# Substitutions in an antibody Fv against a Rhodobacterales pentapeptide repeat-containing protein

Target sequence: MLGRCSGCTFEQMDLTGRKLTGIDLTEAQLRDVDFSEAGLNLSLFDQATLENVSFASADLTGASFTGAKLINVTFENAVLKAAVFEDAILIDTDLDAGIYCNTQVPDETMVSTECD

Starting Fv, numbered sequentially along each chain: VH: QVQLQQWGAGLLKPSETLSLTCAVYGGSVSVHLWSWIRQPPGKGLEWIGEIIAGLPPFYNPSLKSRVTMSVDTSKNQFSLKVSSVTAADTAVYFCARPRYIISDSGVWGKGTTVTVSS VL: QSVLTQPPSASGTPGQRVSISCSGSSSNIGSLRVWWYQQLPGTAPKLLIFKNDERPSGVPDRFSGSKSGTSASLAISGLRSEDEADYYCAAFDRSQEQVVFGTGTKVTVL

The two are predicted to dock like this:
């Protein structure tokens, strides 16, 4: 059930709507991957590089992007409750489009605007 | 350009295990999502499942108890096994990379006809 | 069990417009994307439309897709004899965690 693919390379994948709870993609390279509407609770993207990735409306509750590099990544309406972006590098990426609750943004500030 | 070639035994008796292999040329089995889809004679398409190397497969719930998919990265291949076959498993079986975010028509194998004797 | 429903057949004369419906539910077409496949006799399916309405390279612009609510539609304008094939919609169903195909539509050119 739980997947682990540390250091994997994913390219041009449609994973929309998939249940990927706890997936470990630490240090992975992701290009042109669509996670829109996916369940990614407790997933790990630590130190990963993400380019042209969508998390639109995904559930990222408790997910970690510590030290990740996010290039042109979409978070529109993503659930970021308890998500961590410590030391993440955001390029052409609007994290504020997500739904914050106890969310740690890249400057280590905690944001809790949508805790219901 | 990615190409798929598939093979496996085409004639089985009930209760045997169907085993099919798909080789990937012009790309790496390790970087994409790969699917198995079947089509019974004169009928529509049925998704069997799909796999990403290193992750647990995603299976059609109605087939999950009998299906095993795997990836062999050293041979650049992925495979399907269907246990305890019956006549209902008679179909053309396709391996595929059937859809992408940036697609030039997808990539499908030519199909393997599997017949389970009654 | 969620199934995508299509008419079993459609027909037209050369040059006409033919539309194929694909009826789903909120757990598939209503919230997620639709793909269309063309299957010529004796061949593997070929991707015709992805992301509801986008065409892969090499697919003529007389093929178009649309989606509204829990339904999708494939339209073929300027119908040609080579369009005689089976057409399938497909979508991921998040409640059943599986890819579901439409029941298929055989297009006949008269």

All structures and binding outcomes here were computed, not measured.

## Heavy-chain Phe58→Asn + light-chain Glu97→Gln

Phe58 rested against target Leu20, and Glu97 against target Lys19. Placed in the starting design, the pair seemed favorable to predicted binding.

Asn58 made no lasting contact, but Gln97 hydrogen-bonded to the backbone of target Gly17 and Lys19 and lay against Arg18 and Lys19. An amide can donate hydrogen bonds where a carboxylate cannot, which may explain the gain. This variant became the incumbent.

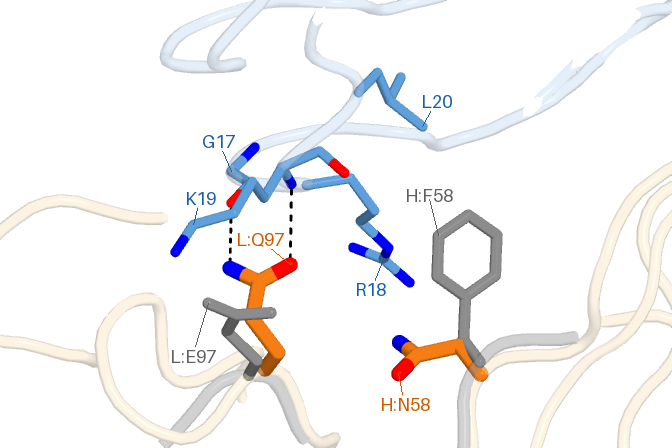
Light-chain Glu97→Gln + heavy-chain Phe58→Asn, with old side chains gray, new ones orange and target Gly17 to Leu20 blue. Here and below, any dashes link polar atoms that lie close in one sampled model; only those that persist from model to model count as bonds in the text.

## Heavy-chain Leu33→Met + Pro56→Ile + Ile102→Phe

The old residues touched target Leu15, Gly3 and Gln12, respectively. With these substitutions introduced, predicted affinity rose.

Met33 stayed on target Leu15, Phe102 reached Asp32, and Ile56 met Leu2, forming a backbone-to-backbone hydrogen bond. Replacing proline frees a backbone NH, a plausible benefit, though no substitution was tested alone. All three were carried forward.

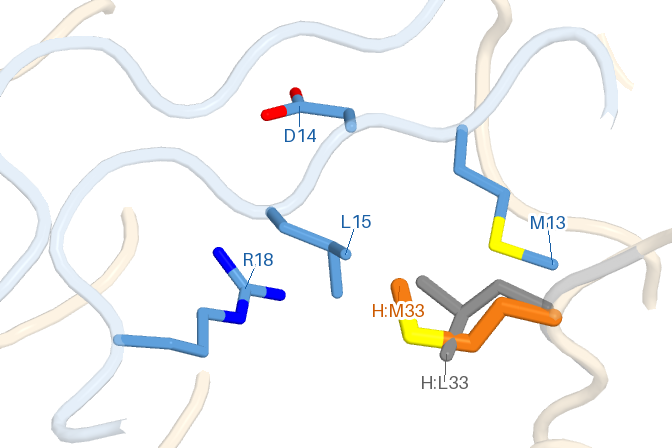
Heavy-chain Leu33→Met beside target Met13, Leu15 and Arg18.

## Heavy-chain His32→Leu + Leu55→Met + light-chain Arg94→Tyr

His32 hydrogen-bonded to the target's Glu11 backbone, Leu55 touched its Gly3 and Cys5, and Arg94 held its Glu37 by a salt bridge and a hydrogen bond. The variant's modelled grip was looser than before.

Met55 added target Ile23, but Leu32 and Tyr94 made none of those polar bonds. Their combined loss may have outweighed the extra packing.

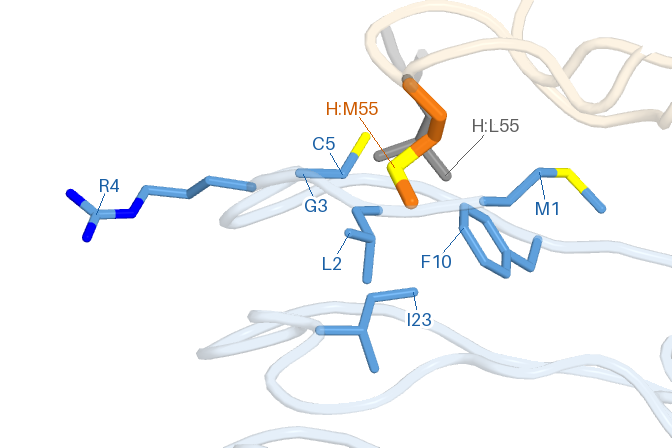
Heavy-chain Leu55→Met near target Gly3, Cys5 and Ile23.

## Heavy-chain Ile101→Thr + light-chain Ser31→Arg

Ile101 lay against target Asp34, while Ser31 grazed target Glu37. These substitutions left predicted binding about as it was.

Thr101 had no steady partner. Arg31 formed a salt bridge with target Glu37 as light-chain Arg94 lost its own, so one bridge probably just replaced another. The incumbent stayed.

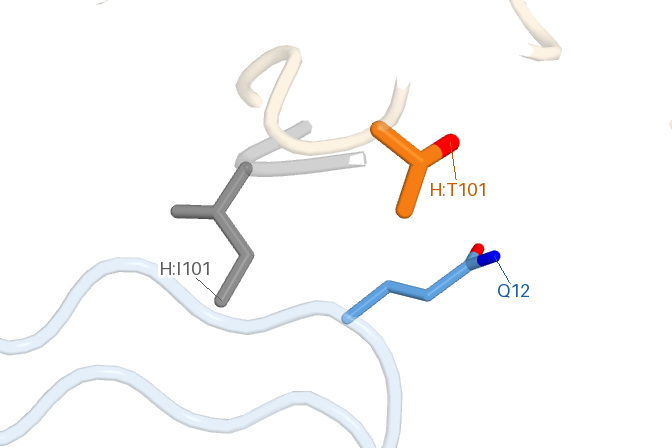
Heavy-chain Ile101→Thr near target Gln12, with the old binder overlaid on the new pose.

## Heavy-chain Ile52→Arg + Ile56→Leu + light-chain Ser31→Asn

Ile52 nestled among target Phe10, Met13 and Leu15, Ile56 bonded to target Leu2, and Ser31 skimmed target Glu37. Computed affinity for the target worsened.

Leu56 and Asn31 behaved like their predecessors. Arg52 hydrogen-bonded to the target's Thr9 backbone but lost Leu15, suggesting that a charged side chain suited this hydrophobic patch poorly.

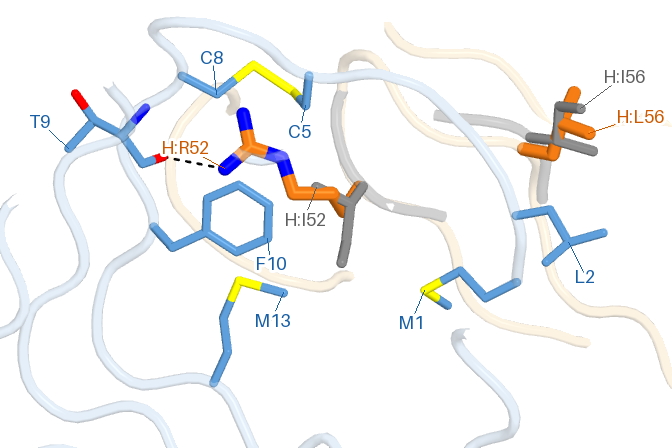
Heavy-chain Ile52→Arg + Ile56→Leu with target Leu2, Thr9, Phe10 and Met13.

## Heavy-chain Val31→Ile + Phe102→Val + light-chain Phe92→Ile

Val31 contacted the target's Thr9 and Glu11, Phe102 its Asp32, and Phe92 its Gly17 and Arg18. The variant was predicted to be a far worse binder than the incumbent.

Ile31 preserved its contacts, but Val102 only brushed target Gln12, and Ile92 lost target Gly17. The smaller side chains probably could not cover the surfaces that the rings had.

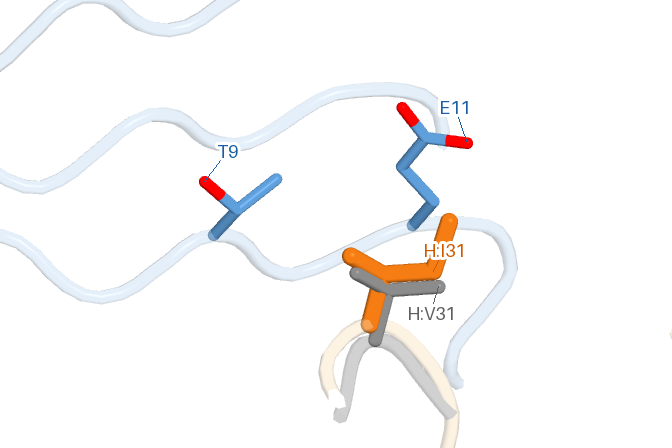
Heavy-chain Val31→Ile beside target Thr9 and Glu11.

## Heavy-chain Ile52→Phe + light-chain Phe92→Gln

Ile52 sat on target Phe10, Met13 and Leu15, and Phe92 on target Gly17 and Arg18. In the incumbent, this pair appeared highly unfavorable to predicted binding.

The complex could not be modelled reliably, so contacts offered no explanation. Crowding by the new ring and loss of the old one were both possible.

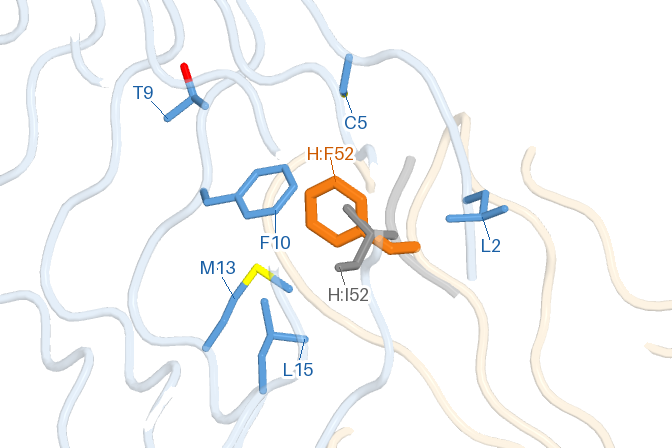
Heavy-chain Ile52→Phe with target Phe10, Met13 and Leu15.

## Heavy-chain Phe102→Arg + light-chain Leu32→Arg + Gln97→Glu

Phe102 touched the target's Asp32, Leu32 its Gly17 and Glu37, and Gln97 its loop from Gly17 to Lys19. With all three replaced, predicted affinity fell sharply.

No trustworthy pose emerged, leaving the cause uncertain. Putting arginines near target acids apparently did not compensate for removing hydrophobic side chains and an amide donor.

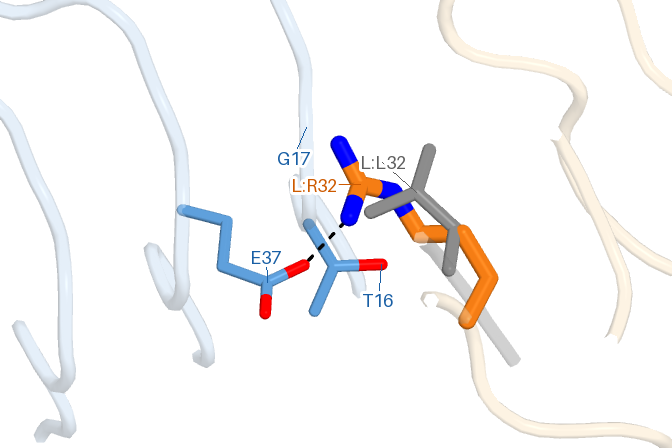
Light-chain Leu32→Arg with target Thr16, Gly17 and Glu37.

## Heavy-chain Arg99→Pro + Tyr100→Thr + light-chain Ser31→Arg

Arg99 formed a salt bridge with the target's Asp14, Tyr100 leaned on its Gln12, and Ser31 scarcely reached its Glu37. This variant's computed grip was tighter than before.

Pro99 gave up the bridge, but Thr100 lay along target Gln12, Met13 and Asp14. Target Gln12 also gained a hydrogen bond from heavy-chain Arg97 and contact with heavy-chain Phe102. Arg31 again took over the bridge to target Glu37. Since that exchange had accompanied no gain earlier, a better-fitting CDR-H3 loop was the likelier cause. All three substitutions entered the incumbent.

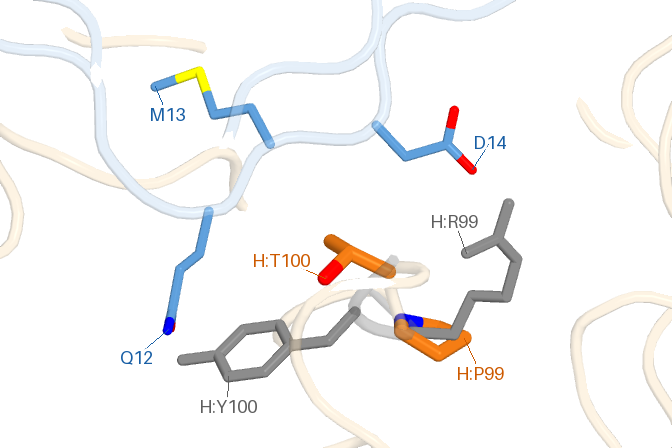
Heavy-chain Arg99→Pro + Tyr100→Thr beside target Gln12, Met13 and Asp14.

## Heavy-chain His32→Ser + Ile101→Thr + light-chain Arg94→Ile

His32 and Arg94 hydrogen-bonded to the target backbone at Glu11 and Glu37, respectively, and Ile101 grazed target Asp34. Together, the substitutions left modelled binding essentially unchanged.

Both bonds vanished, although Ile94 still touched target Gly17. A new hydrogen bond from Thr101 to target Asp34 may have offset the losses. The incumbent was retained.

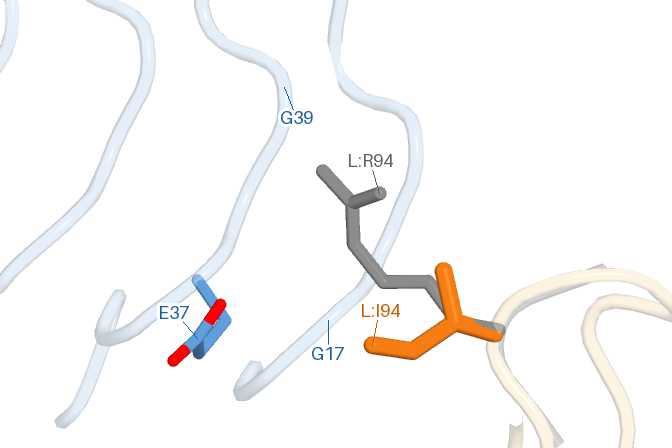
Light-chain Arg94→Ile near target Gly17, Glu37 and Gly39.

## Light-chain Phe92→Gln + Arg94→Gln + Gln97→Asp

All three old residues engaged target Gly17, with Phe92 also on Arg18, Arg94 on Glu37, and Gln97 on Arg18 and Lys19. Predicted affinity for the target worsened.

Gln92 and Gln94 added hydrogen bonds to target Arg18 and Lys19, respectively, yet Gln92 and Asp97 both lost Gly17. The new bonds seemingly could not replace the ring and the longer amide.

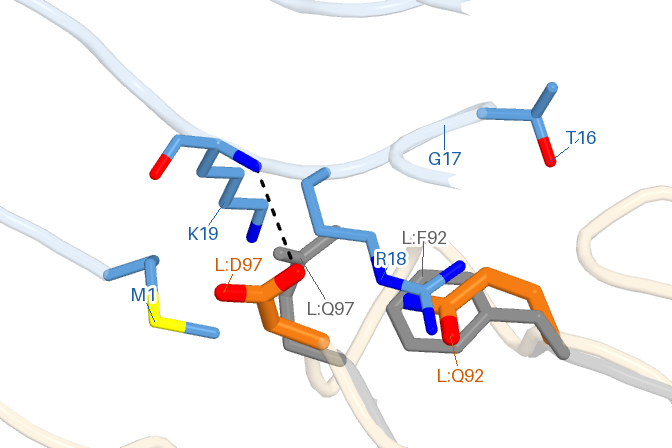
Light-chain Phe92→Gln + Gln97→Asp with target Gly17, Arg18 and Lys19.

## Heavy-chain Met33→Leu + Ile101→Asn

Met33 now rested on target Met1, while Ile101 hardly met target Asp34. The variant was predicted to be about as good a binder as the incumbent.

Leu33 kept the Met1 contact, suggesting that either hydrophobic residue served. Asn101 hydrogen-bonded to target Asp34, perhaps gaining little over bonding to water. Neither was adopted.

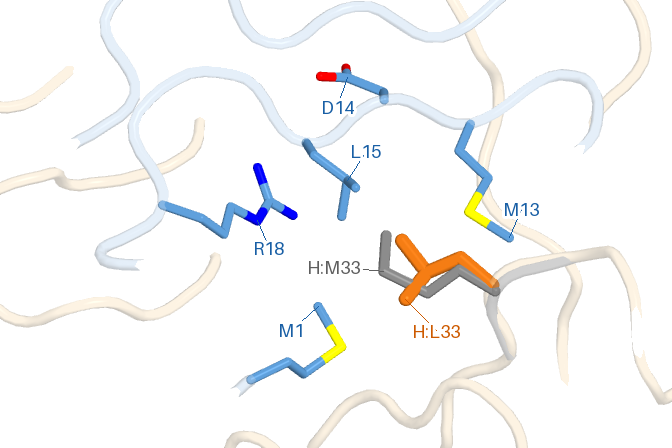
Heavy-chain Met33→Leu near target Met1, Met13 and Leu15.

## Heavy-chain Ser103→Arg + light-chain Arg31→Lys + Phe92→Leu

Ser103 brushed the target's Gln12, Arg31 paired with its Glu37, and Phe92 covered its Gly17 and Arg18. Placed in the incumbent, this set seemed unfavorable to computed binding.

Lys31 and Leu92 kept the same partners, and Arg103 found none. Heavy-chain Arg97 lost target Gln12 and light-chain Arg94 lost target Gly17, so the cost may have been indirect.

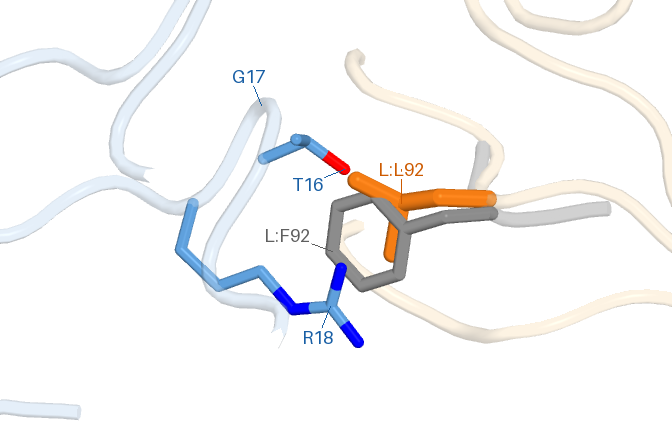
Light-chain Phe92→Leu beside target Thr16, Gly17 and Arg18.

## Light-chain Arg31→Ser + Gln97→Glu

Arg31 bridged to target Glu37, and Gln97 bonded to the backbone of target Gly17 and Lys19. With the starting residues restored, predicted affinity fell.

Ser31 made only glancing contact, and Glu97 merely lay against target Lys19. The lost hydrogen bonds again suggested a need for the amide, although the salt bridge disappeared too.

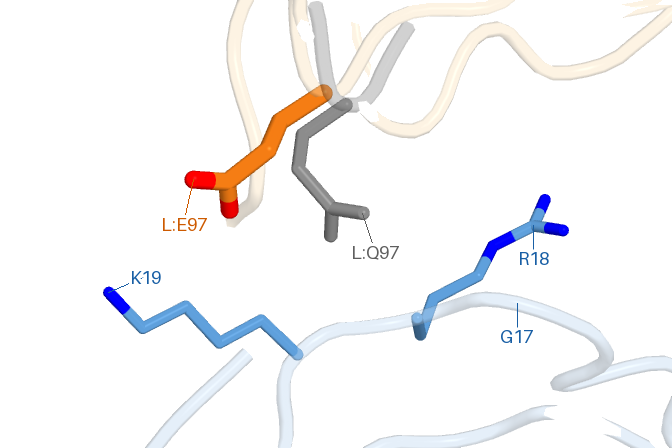
Light-chain Gln97→Glu with target Gly17, Arg18 and Lys19.

## Heavy-chain Val31→Asp + Pro99→Asn

Val31 touched target Thr9 and Glu11, pairing backbones with the latter, while Pro99 skimmed target Asp14. The variant's predicted grip was looser than the incumbent's.

Asn99 remained marginal. Asp31 kept the backbone bond but brought negative charge close to target Glu11, probably causing repulsion.

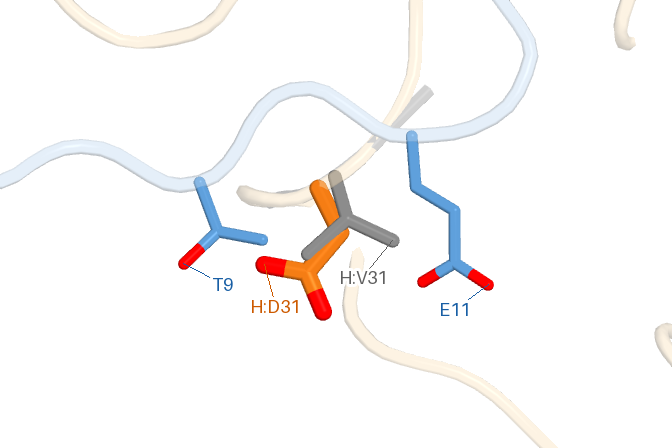
Heavy-chain Val31→Asp beside target Thr9 and Glu11.

## The resulting design

The best design was the ninth variant, predicted to bind far better than the start, with a confidently modelled interface. It carried heavy-chain Leu33→Met + Pro56→Ile + Phe58→Asn + Arg99→Pro + Tyr100→Thr + Ile102→Phe and light-chain Ser31→Arg + Glu97→Gln.

Final sequence: VH: QVQLQQWGAGLLKPSETLSLTCAVYGGSVSVHMWSWIRQPPGKGLEWIGEIIAGLIPNYNPSLKSRVTMSVDTSKNQFSLKVSSVTAADTAVYFCARPPTIFSDSGVWGKGTTVTVSS VL: QSVLTQPPSASGTPGQRVSISCSGSSSNIGRLRVWWYQQLPGTAPKLLIFKNDERPSGVPDRFSGSKSGTSASLAISGLRSEDEADYYCAAFDRSQQQVVFGTGTKVTVL

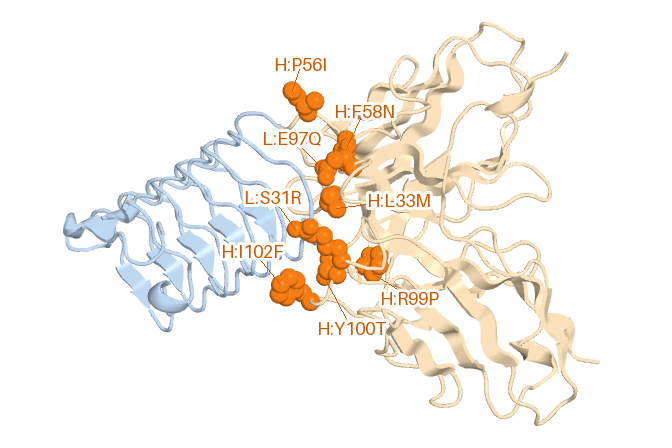
The final complex, with the target pale blue, the binder pale orange and substituted side chains as orange spheres.

## What this target wants from a binder

Because substitutions came in groups, preferences at single positions remained inferences. On the heavy chain, the predictions favored hydrophobic Ile52 against target Phe10, Met13 and Leu15, Leu55 against target Gly3, Cys5 and Ile23, and a residue at 56 able to pair backbones with target Leu2. They also favored uncharged Val31 beside target Glu11, compact Pro99 and Thr100 near target Gln12 to Asp14, and aromatic Phe102 over target Asp32 to Asp34. Positions 33 and 101 tolerated some variation.

On the light chain, they favored aromatic Phe92 and the amide of Gln97 on the target's Gly17 to Lys19 loop, with Leu32 alongside and an arginine at 31 or 94 bridging to target Glu37. Salt bridges from heavy-chain Glu50 to target Arg18 and light-chain Arg33 to target Asp34 were present at start and finish but never tested.

The predictions disfavored variants with charge or extra bulk at heavy-chain 52, an acid at heavy-chain 31 or light-chain 97, or loss of the ring at heavy-chain 102 or light-chain 92.